# Mutating a nanobody against a bacterial plasmid stabilization protein

The target is a bacterial plasmid stabilization protein. Its binding site combines a strand, which offers backbone hydrogen bonds, with helices bearing both hydrophobic and charged side chains.

Target sequence: MTANHLSNPAYRVELTRKAAKELKKIQREDRAVFEKIIACLRSLGDDPYMTGVKKLQGEEGYRARVGNYRILYTIDNGAVVVEVFRVGHRREVYRGL

Starting nanobody: QVQLVESGGGLVQPGGSLRLSCAASGFTFGGGGISNMGWFRQAPGQGLEAVAAIIVSVDYTYYADSVKGRFTISRDNSKNTLYLQMNSLRAEDTAVYYCAATRGIYDLDPSKYAYWGQGTLVTVSS

Folding the sequences together gives this model.
Amino acid sequence: MTANHLSNPAYRVELTRKAAKELKKIQREDRAVFEKIIACLRSLGDDPYMTGVKKLQGEEGYRARVGNYRILYTIDNGAVVVEVFRVGHRREVYRGL
Amino acid sequence: QVQLVESGGGLVQPGGSLRLSCAASGFTFGGGGISNMGWFRQAPGQGLEAVAAIIVSVDYTYYADSVKGRFTISRDNSKNTLYLQMNSLRAEDTAVYYCAATRGIYDLDPSKYAYWGQGTLVTVSS
């Protein structure tokens, strides 16, 4: 419990079904990258506007980078939720957007 | 309202095994609300210690170094229940064990868990 802490609220980081499937595939193929992506997801929960993220062009949302991989997400400040809707290699993750 | 109820604690000899259960209600595993569940323990006169956790949406598990190879966290979605299989128990495993859950993706930091059970006592003694 952090009752004596007056810092930024912690966001819940949730994955869409598609993003969860994509993350499971990465887990099977490259455990090291998967773990770095999990660490990044935790960091987005602490601050989804952290240094290094960028707003997507022409689409609602943001992207964070983990090596050659990208995490695409939206921020709902009213519900205090980060929703990750894509996780994938930079060459593929923007397809269908 | 999320509720977590632990069971399965008891008295066991060193080297023995126990299986703890955490029956969950107010959410379903794999849904959009609860993403991380875990087991924490508190030995007499000590602080709260993380034991094991699972990121439910991707079925990814973490273990404290002190329990790796001896304890296994698992779940049964049809029963909405989290488990902790504890093997090769030692006296130092004696503690009250708590099931906990949160809607975010967090590591083994107990301050990030929003929902807690009332605990089940495990005593490992000759």

Numbering runs sequentially along each chain, without an antibody scheme. Nothing here is measured: the structures are predicted, and each effect is judged by a computed interface score. Every trial modifies the working design, the best one so far.

## Trial 1: S35Q+A114D

S35Q+A114D is predicted to bind better than the start and becomes the working design. In the binder's CDR1, Ser35 only grazes target Val13, whereas the longer Gln35 hydrogen-bonds to the backbone of target Leu15. In CDR3, Asp114 gains a faint contact with target Arg12. The hydrogen bond plausibly helps, but neither mutation is tested alone.

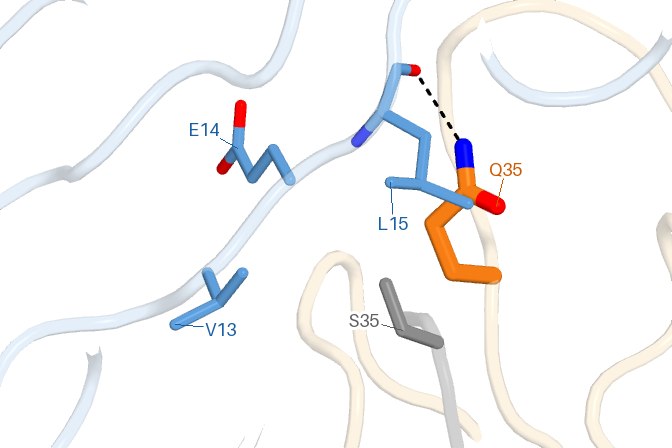
S35Q beside target Val13, Glu14 and Leu15, with the old side chain gray, the new one orange and target residues blue. Dashes in these pictures mark polar contacts in a single prediction; the text goes by what most predictions agree on, which may be fewer bonds.

## Trial 2: N36S+S57R

N36S+S57R is predicted to boost binding and is carried forward. Binder position 36 makes no lasting contact before or after. In CDR2, Ser57 skims target Leu15, Ala20 and Lys24, while Arg57 rests against Ala20, perhaps helped by its long aliphatic stem. Elsewhere, binder Tyr60 trades target Arg31 for Ile38.

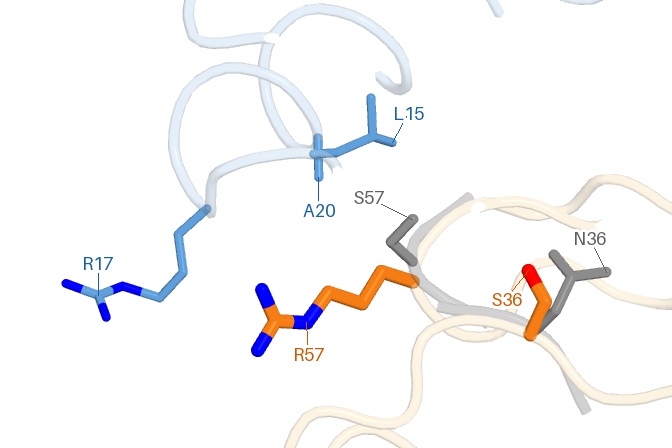
N36S+S57R with target Leu15, Arg17 and Ala20.

## Trial 3: R57V+G104N

R57V+G104N is predicted to bind worse and is dropped. The binder's short Val57 loosens the contact with target Ala20. Replacing a lightly engaged CDR3 glycine, Asn104 meets target Arg12 and hydrogen-bonds to the Val13 backbone, but the pose shifts. An added hydrogen bond need not improve the whole interface.

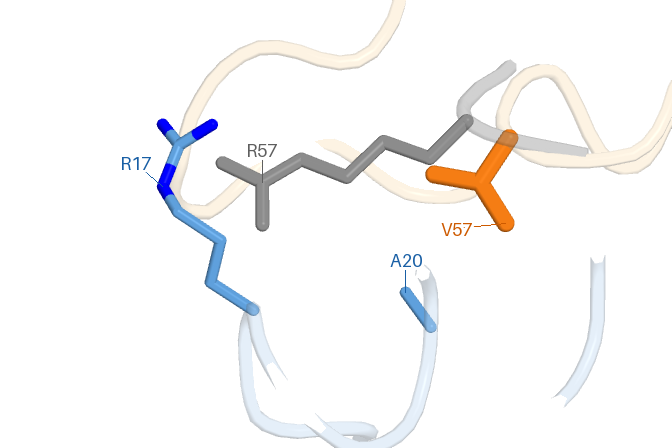
R57V with target Arg17 and Ala20.

## Trial 4: Y106E+D107G

Y106E+D107G is superior by the score and becomes the working design. Binder Tyr106 lies against target Arg42, which the new Glu106 and Gly107 only brush. Removing binder Asp107 may relieve repulsion from nearby target Asp46. In CDR2, Ile55 and Tyr60 also gain contacts with target Ile38 and Glu35, respectively, possibly offsetting those that CDR3 loses.

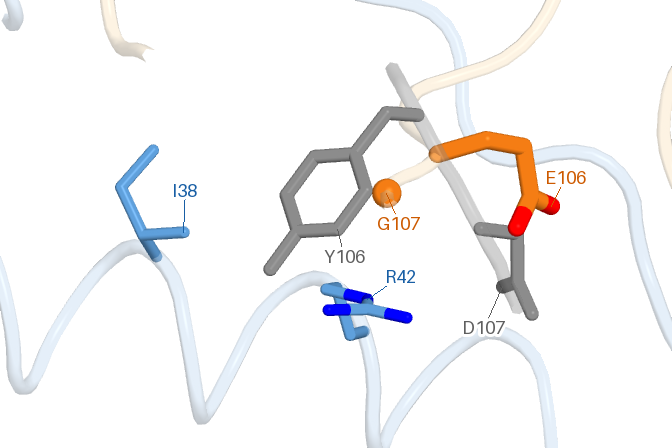
Y106E+D107G with target Ile38 and Arg42.

## Trial 5: R57Q+V58A

R57Q+V58A is predicted to diminish binding sharply and is discarded. Binder position 57 stays against target Ala20, moving its hydrogen bond from the Leu15 backbone to that of Ala20. Binder Val58 nestles among target Leu23, Lys24 and Phe34, of which Ala58 reaches only Phe34. An underfilled hydrophobic patch is a likely contributor.

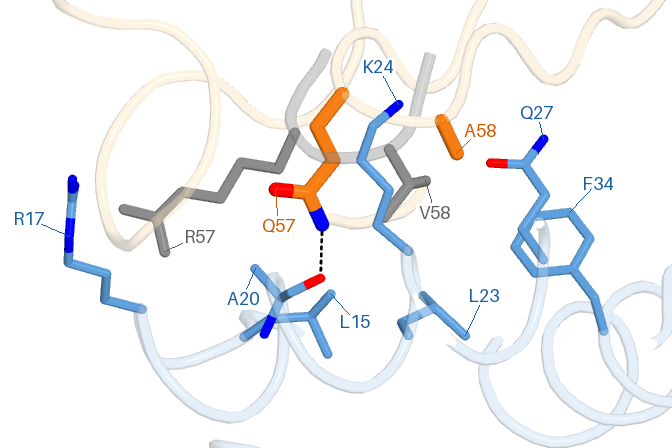
R57Q+V58A with target Leu15, Ala20, Leu23, Lys24 and Phe34.

## Trial 6: D59W+I105Y

D59W+I105Y is far inferior by the score, so the working design stands. Binder Asp59 forms a salt bridge with target Lys24, while Ile105 pairs backbones with target Val13 and sits against Val13 and Leu15. The variant docks differently, with Trp59 at target Arg12 and Tyr105 on the helix around target Ile38. The larger aromatics may not fit the earlier arrangement.

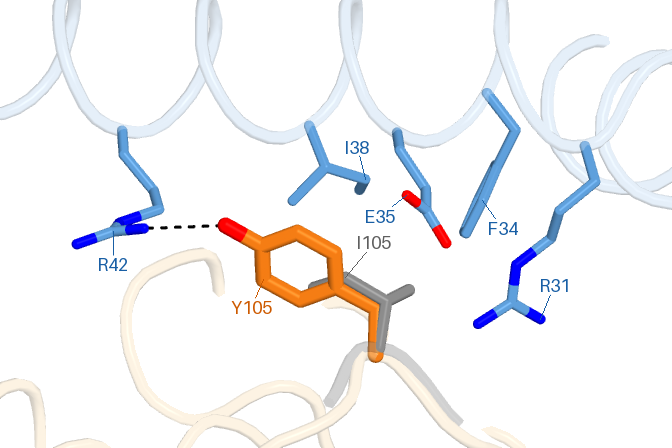
I105Y with target Arg31, Glu35, Ile38 and Arg42, the old binder laid onto the new pose.

## Trial 7: D59R+Y60W

D59R+Y60W is predicted to bind worse and is set aside. Reversing the charge at binder position 59 removes the salt bridge to target Lys24. Binder Trp60 retains tyrosine's contacts with target Phe34 and Glu35 but exchanges Ile38 for Arg31. Either loss could matter.

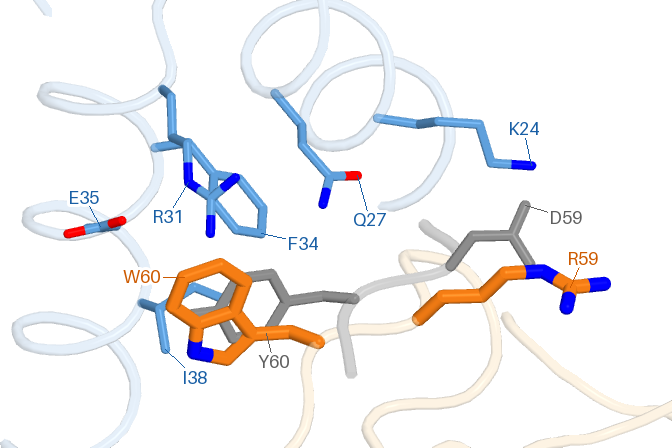
D59R+Y60W with target Lys24, Arg31, Phe34, Glu35 and Ile38.

## Trial 8: I105R+G107A

I105R+G107A is predicted to bind much worse and is rejected. In a different pose, binder Arg105 leaves the target's Val13 strand for salt bridges with Glu60 and Asp76, and binder Ala107 ends up near target Tyr49. A charged side chain probably suits isoleucine's nonpolar niche poorly.

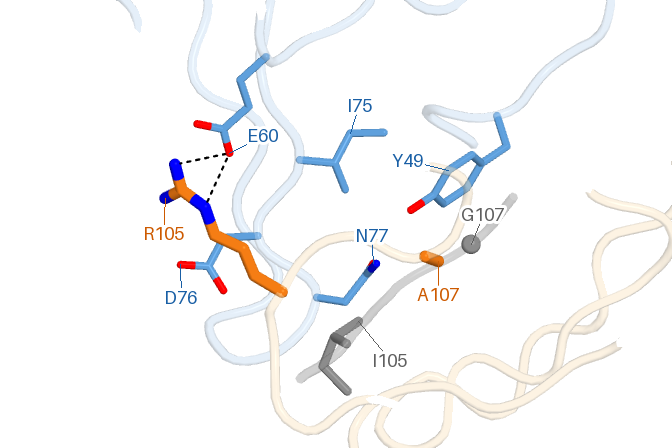
I105R+G107A with target Tyr49, Glu60, Asp76 and Asn77, the old binder laid onto the new pose.

## Trial 9: S36P+G107E

By the score, S36P+G107E is far inferior, and it is not kept. Beforehand, binder Ser36 has no stable target contact and Gly107 only grazes target Arg42. The variant cannot be placed reliably, so contacts do not explain the result. Proline, or the loss of a flexible glycine, might strain the nanobody's backbone.

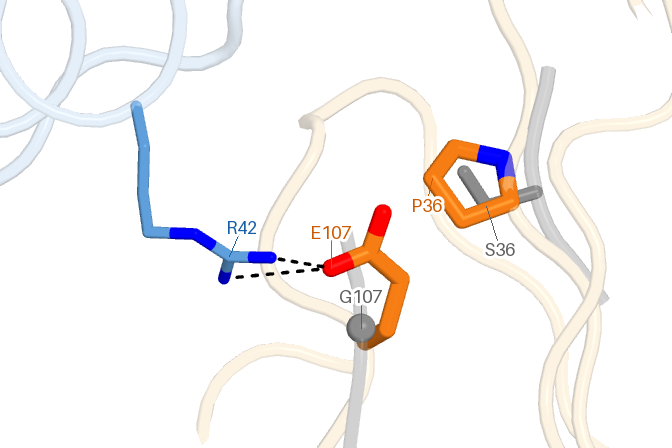
S36P+G107E with target Arg42.

## Trial 10: R57W+G107Y

R57W+G107Y is predicted to diminish binding and is dropped. Binder Trp57 covers target Leu15, Ala20 and Leu23, and Tyr107 leans on target Arg42. However, the hydrogen bond from position 57 disappears, and binder Ile55 and Arg103 lose target Ile38 and Arg12, respectively. Local bulk seems to cost contacts elsewhere.

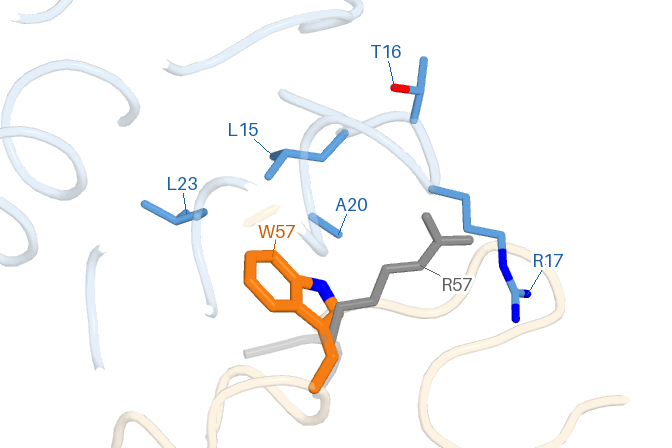
R57W with target Leu15, Ala20 and Leu23.

## Trial 11: Y60W+R103D

With Y60W+R103D, the nanobody is predicted to bind far worse, and the working design remains. The mutations replace binder Tyr60, on the helix around target Phe34, and binder Arg103, against target Arg12. Aspartate might look a natural partner for that arginine, but no dependable pose emerges to support the idea or explain the loss.

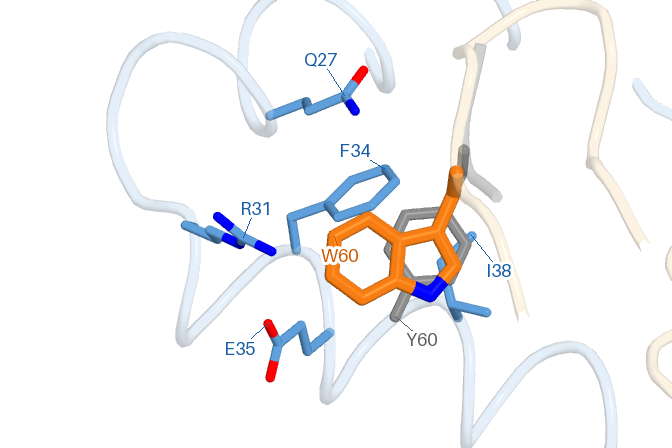
Y60W with target Phe34, Glu35 and Ile38.

## Trial 12: R57T+Y62F

R57T+Y62F is predicted to bind about as well as the working design and is not adopted. Binder Thr57 gives up arginine's contacts with target Leu15 and Ala20, but also its like-charge proximity to target Arg17. In CDR2, Phe62 engages target Arg42 more fully than tyrosine does. These effects may cancel.

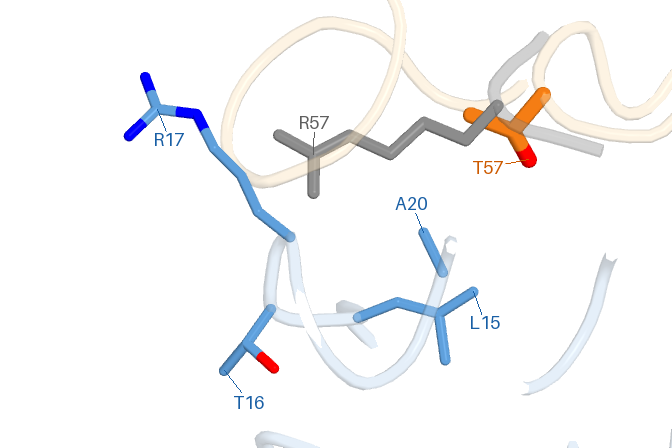
R57T with target Leu15, Arg17 and Ala20.

## Trial 13: R57Y+Y60R

R57Y+Y60R leaves predicted binding essentially unchanged and is not carried forward. Binder Tyr57 keeps target Ala20 but lacks the hydrogen bond to Leu15. Binder Arg60 loses target Ile38, stays against Phe34 and forms a salt bridge with Glu35. Together with a new bridge from binder Glu106 to target Arg42, this may compensate for the losses.

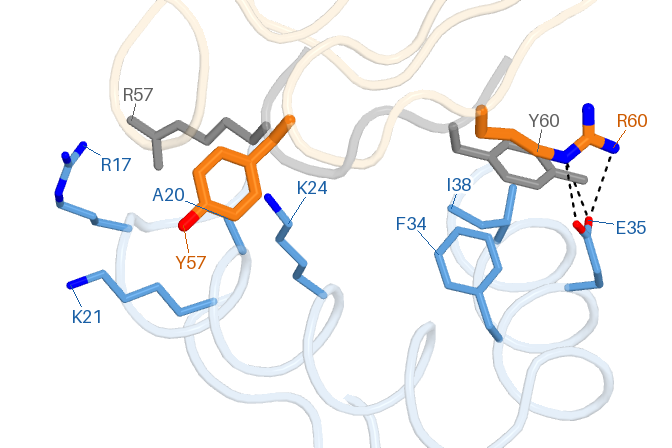
R57Y+Y60R with target Ala20, Phe34, Glu35 and Ile38.

## Trial 14: Q35Y+I105L

Q35Y+I105L is inferior by the score and is discarded. Binder Tyr35 loses glutamine's hold on target Glu14 and Leu15, including the hydrogen bond. Binder Leu105 preserves backbone pairing with target Val13, but its side chain meets Leu41 instead of Val13 and Leu15. Both changes appear to loosen the fit along the strand.

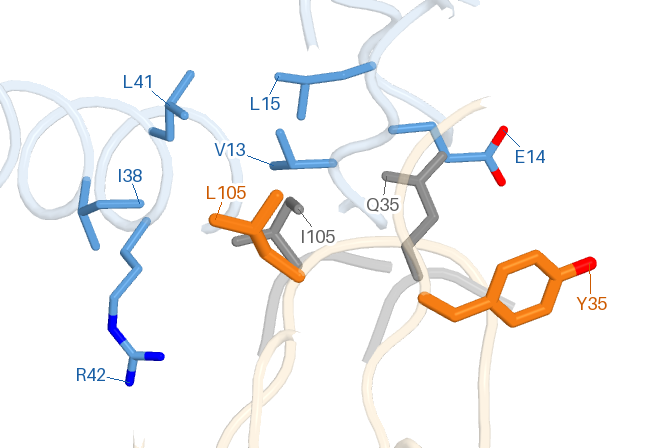
Q35Y+I105L with target Val13, Glu14, Leu15 and Leu41.

## Trial 15: Q35K+G107E

Q35K+G107E is predicted to diminish binding greatly and is rejected. The binder docks differently: Lys35 bridges to target Asp76 and Glu83 in place of glutamine's strand contacts, and Glu107 lies against target Lys18. The new charges may disfavor the earlier pose.

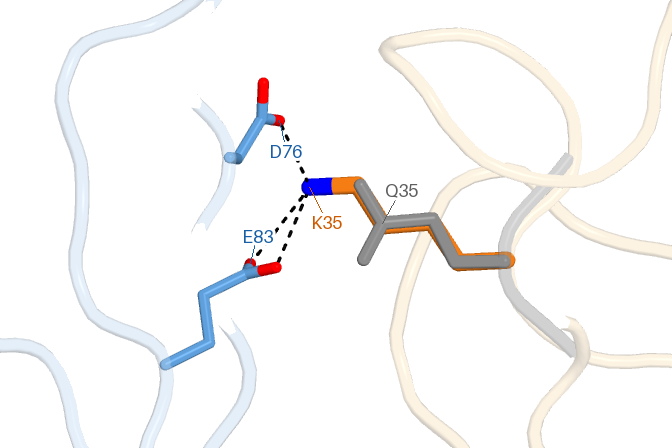
Q35K with target Asp76 and Glu83, the old binder laid onto the new pose.

## Trial 16: V58R+R103W

V58R+R103W is predicted to bind much worse and is not kept. Binder Val58 occupies the patch by target Leu23 and Phe34, and binder Arg103 lies along target Arg12. Arginine may be too large and polar for that patch, but without a trustworthy pose this remains conjecture.

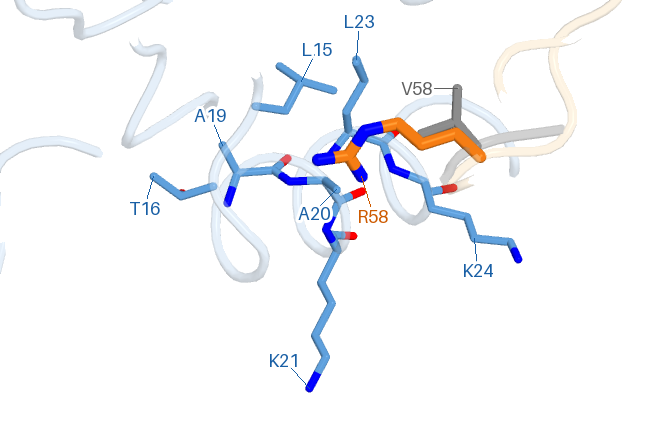
V58R with target Ala20, Leu23 and Lys24, the variant laid onto the earlier design's pose.

## The final design

The best design comes from trial 4 and carries S35Q+N36S+S57R+Y106E+D107G+A114D. It is predicted to bind far better than the start, with moderate confidence in the modelled interface.

Final sequence: QVQLVESGGGLVQPGGSLRLSCAASGFTFGGGGIQSMGWFRQAPGQGLEAVAAIIVRVDYTYYADSVKGRFTISRDNSKNTLYLQMNSLRAEDTAVYYCAATRGIEGLDPSKYDYWGQGTLVTVSS

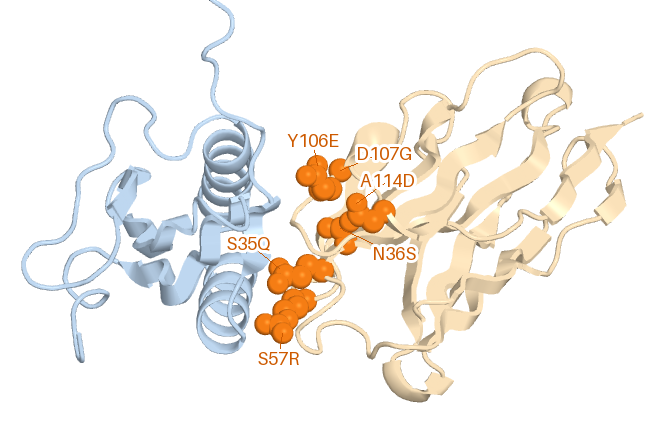
The final complex, with the target pale blue, the binder pale orange and side chains that differ from the start as orange spheres.

## What this target wants from a binder

Because the mutations come in pairs, preferences at single positions are inferences. Along the target strand, the predictions favor binder Gln35, whose amide reaches the target's Leu15 backbone, and hydrophobic Ile105, set against target Val13 and Leu15. Binder Arg103 is also worth retaining, despite facing target Arg12.

On the helices, they favor compact hydrophobic side chains: binder Val58 by target Leu23 and Phe34, and binder Ile55 on target Ile38. An acid at binder position 59 complements target Lys24. Binder position 60 suits tyrosine against target Phe34, with arginine tolerated in one pairing. Position 57 is more permissive, accepting arginine or, with their partner mutations, threonine or tyrosine.

The predictions argue against shrinking or charging binder Val58, reversing the charge of Asp59, replacing Gln35 or Ile105, and placing an acid at 107. Every variant that introduces tryptophan also scores worse, and new salt bridges do not make up for leaving the site.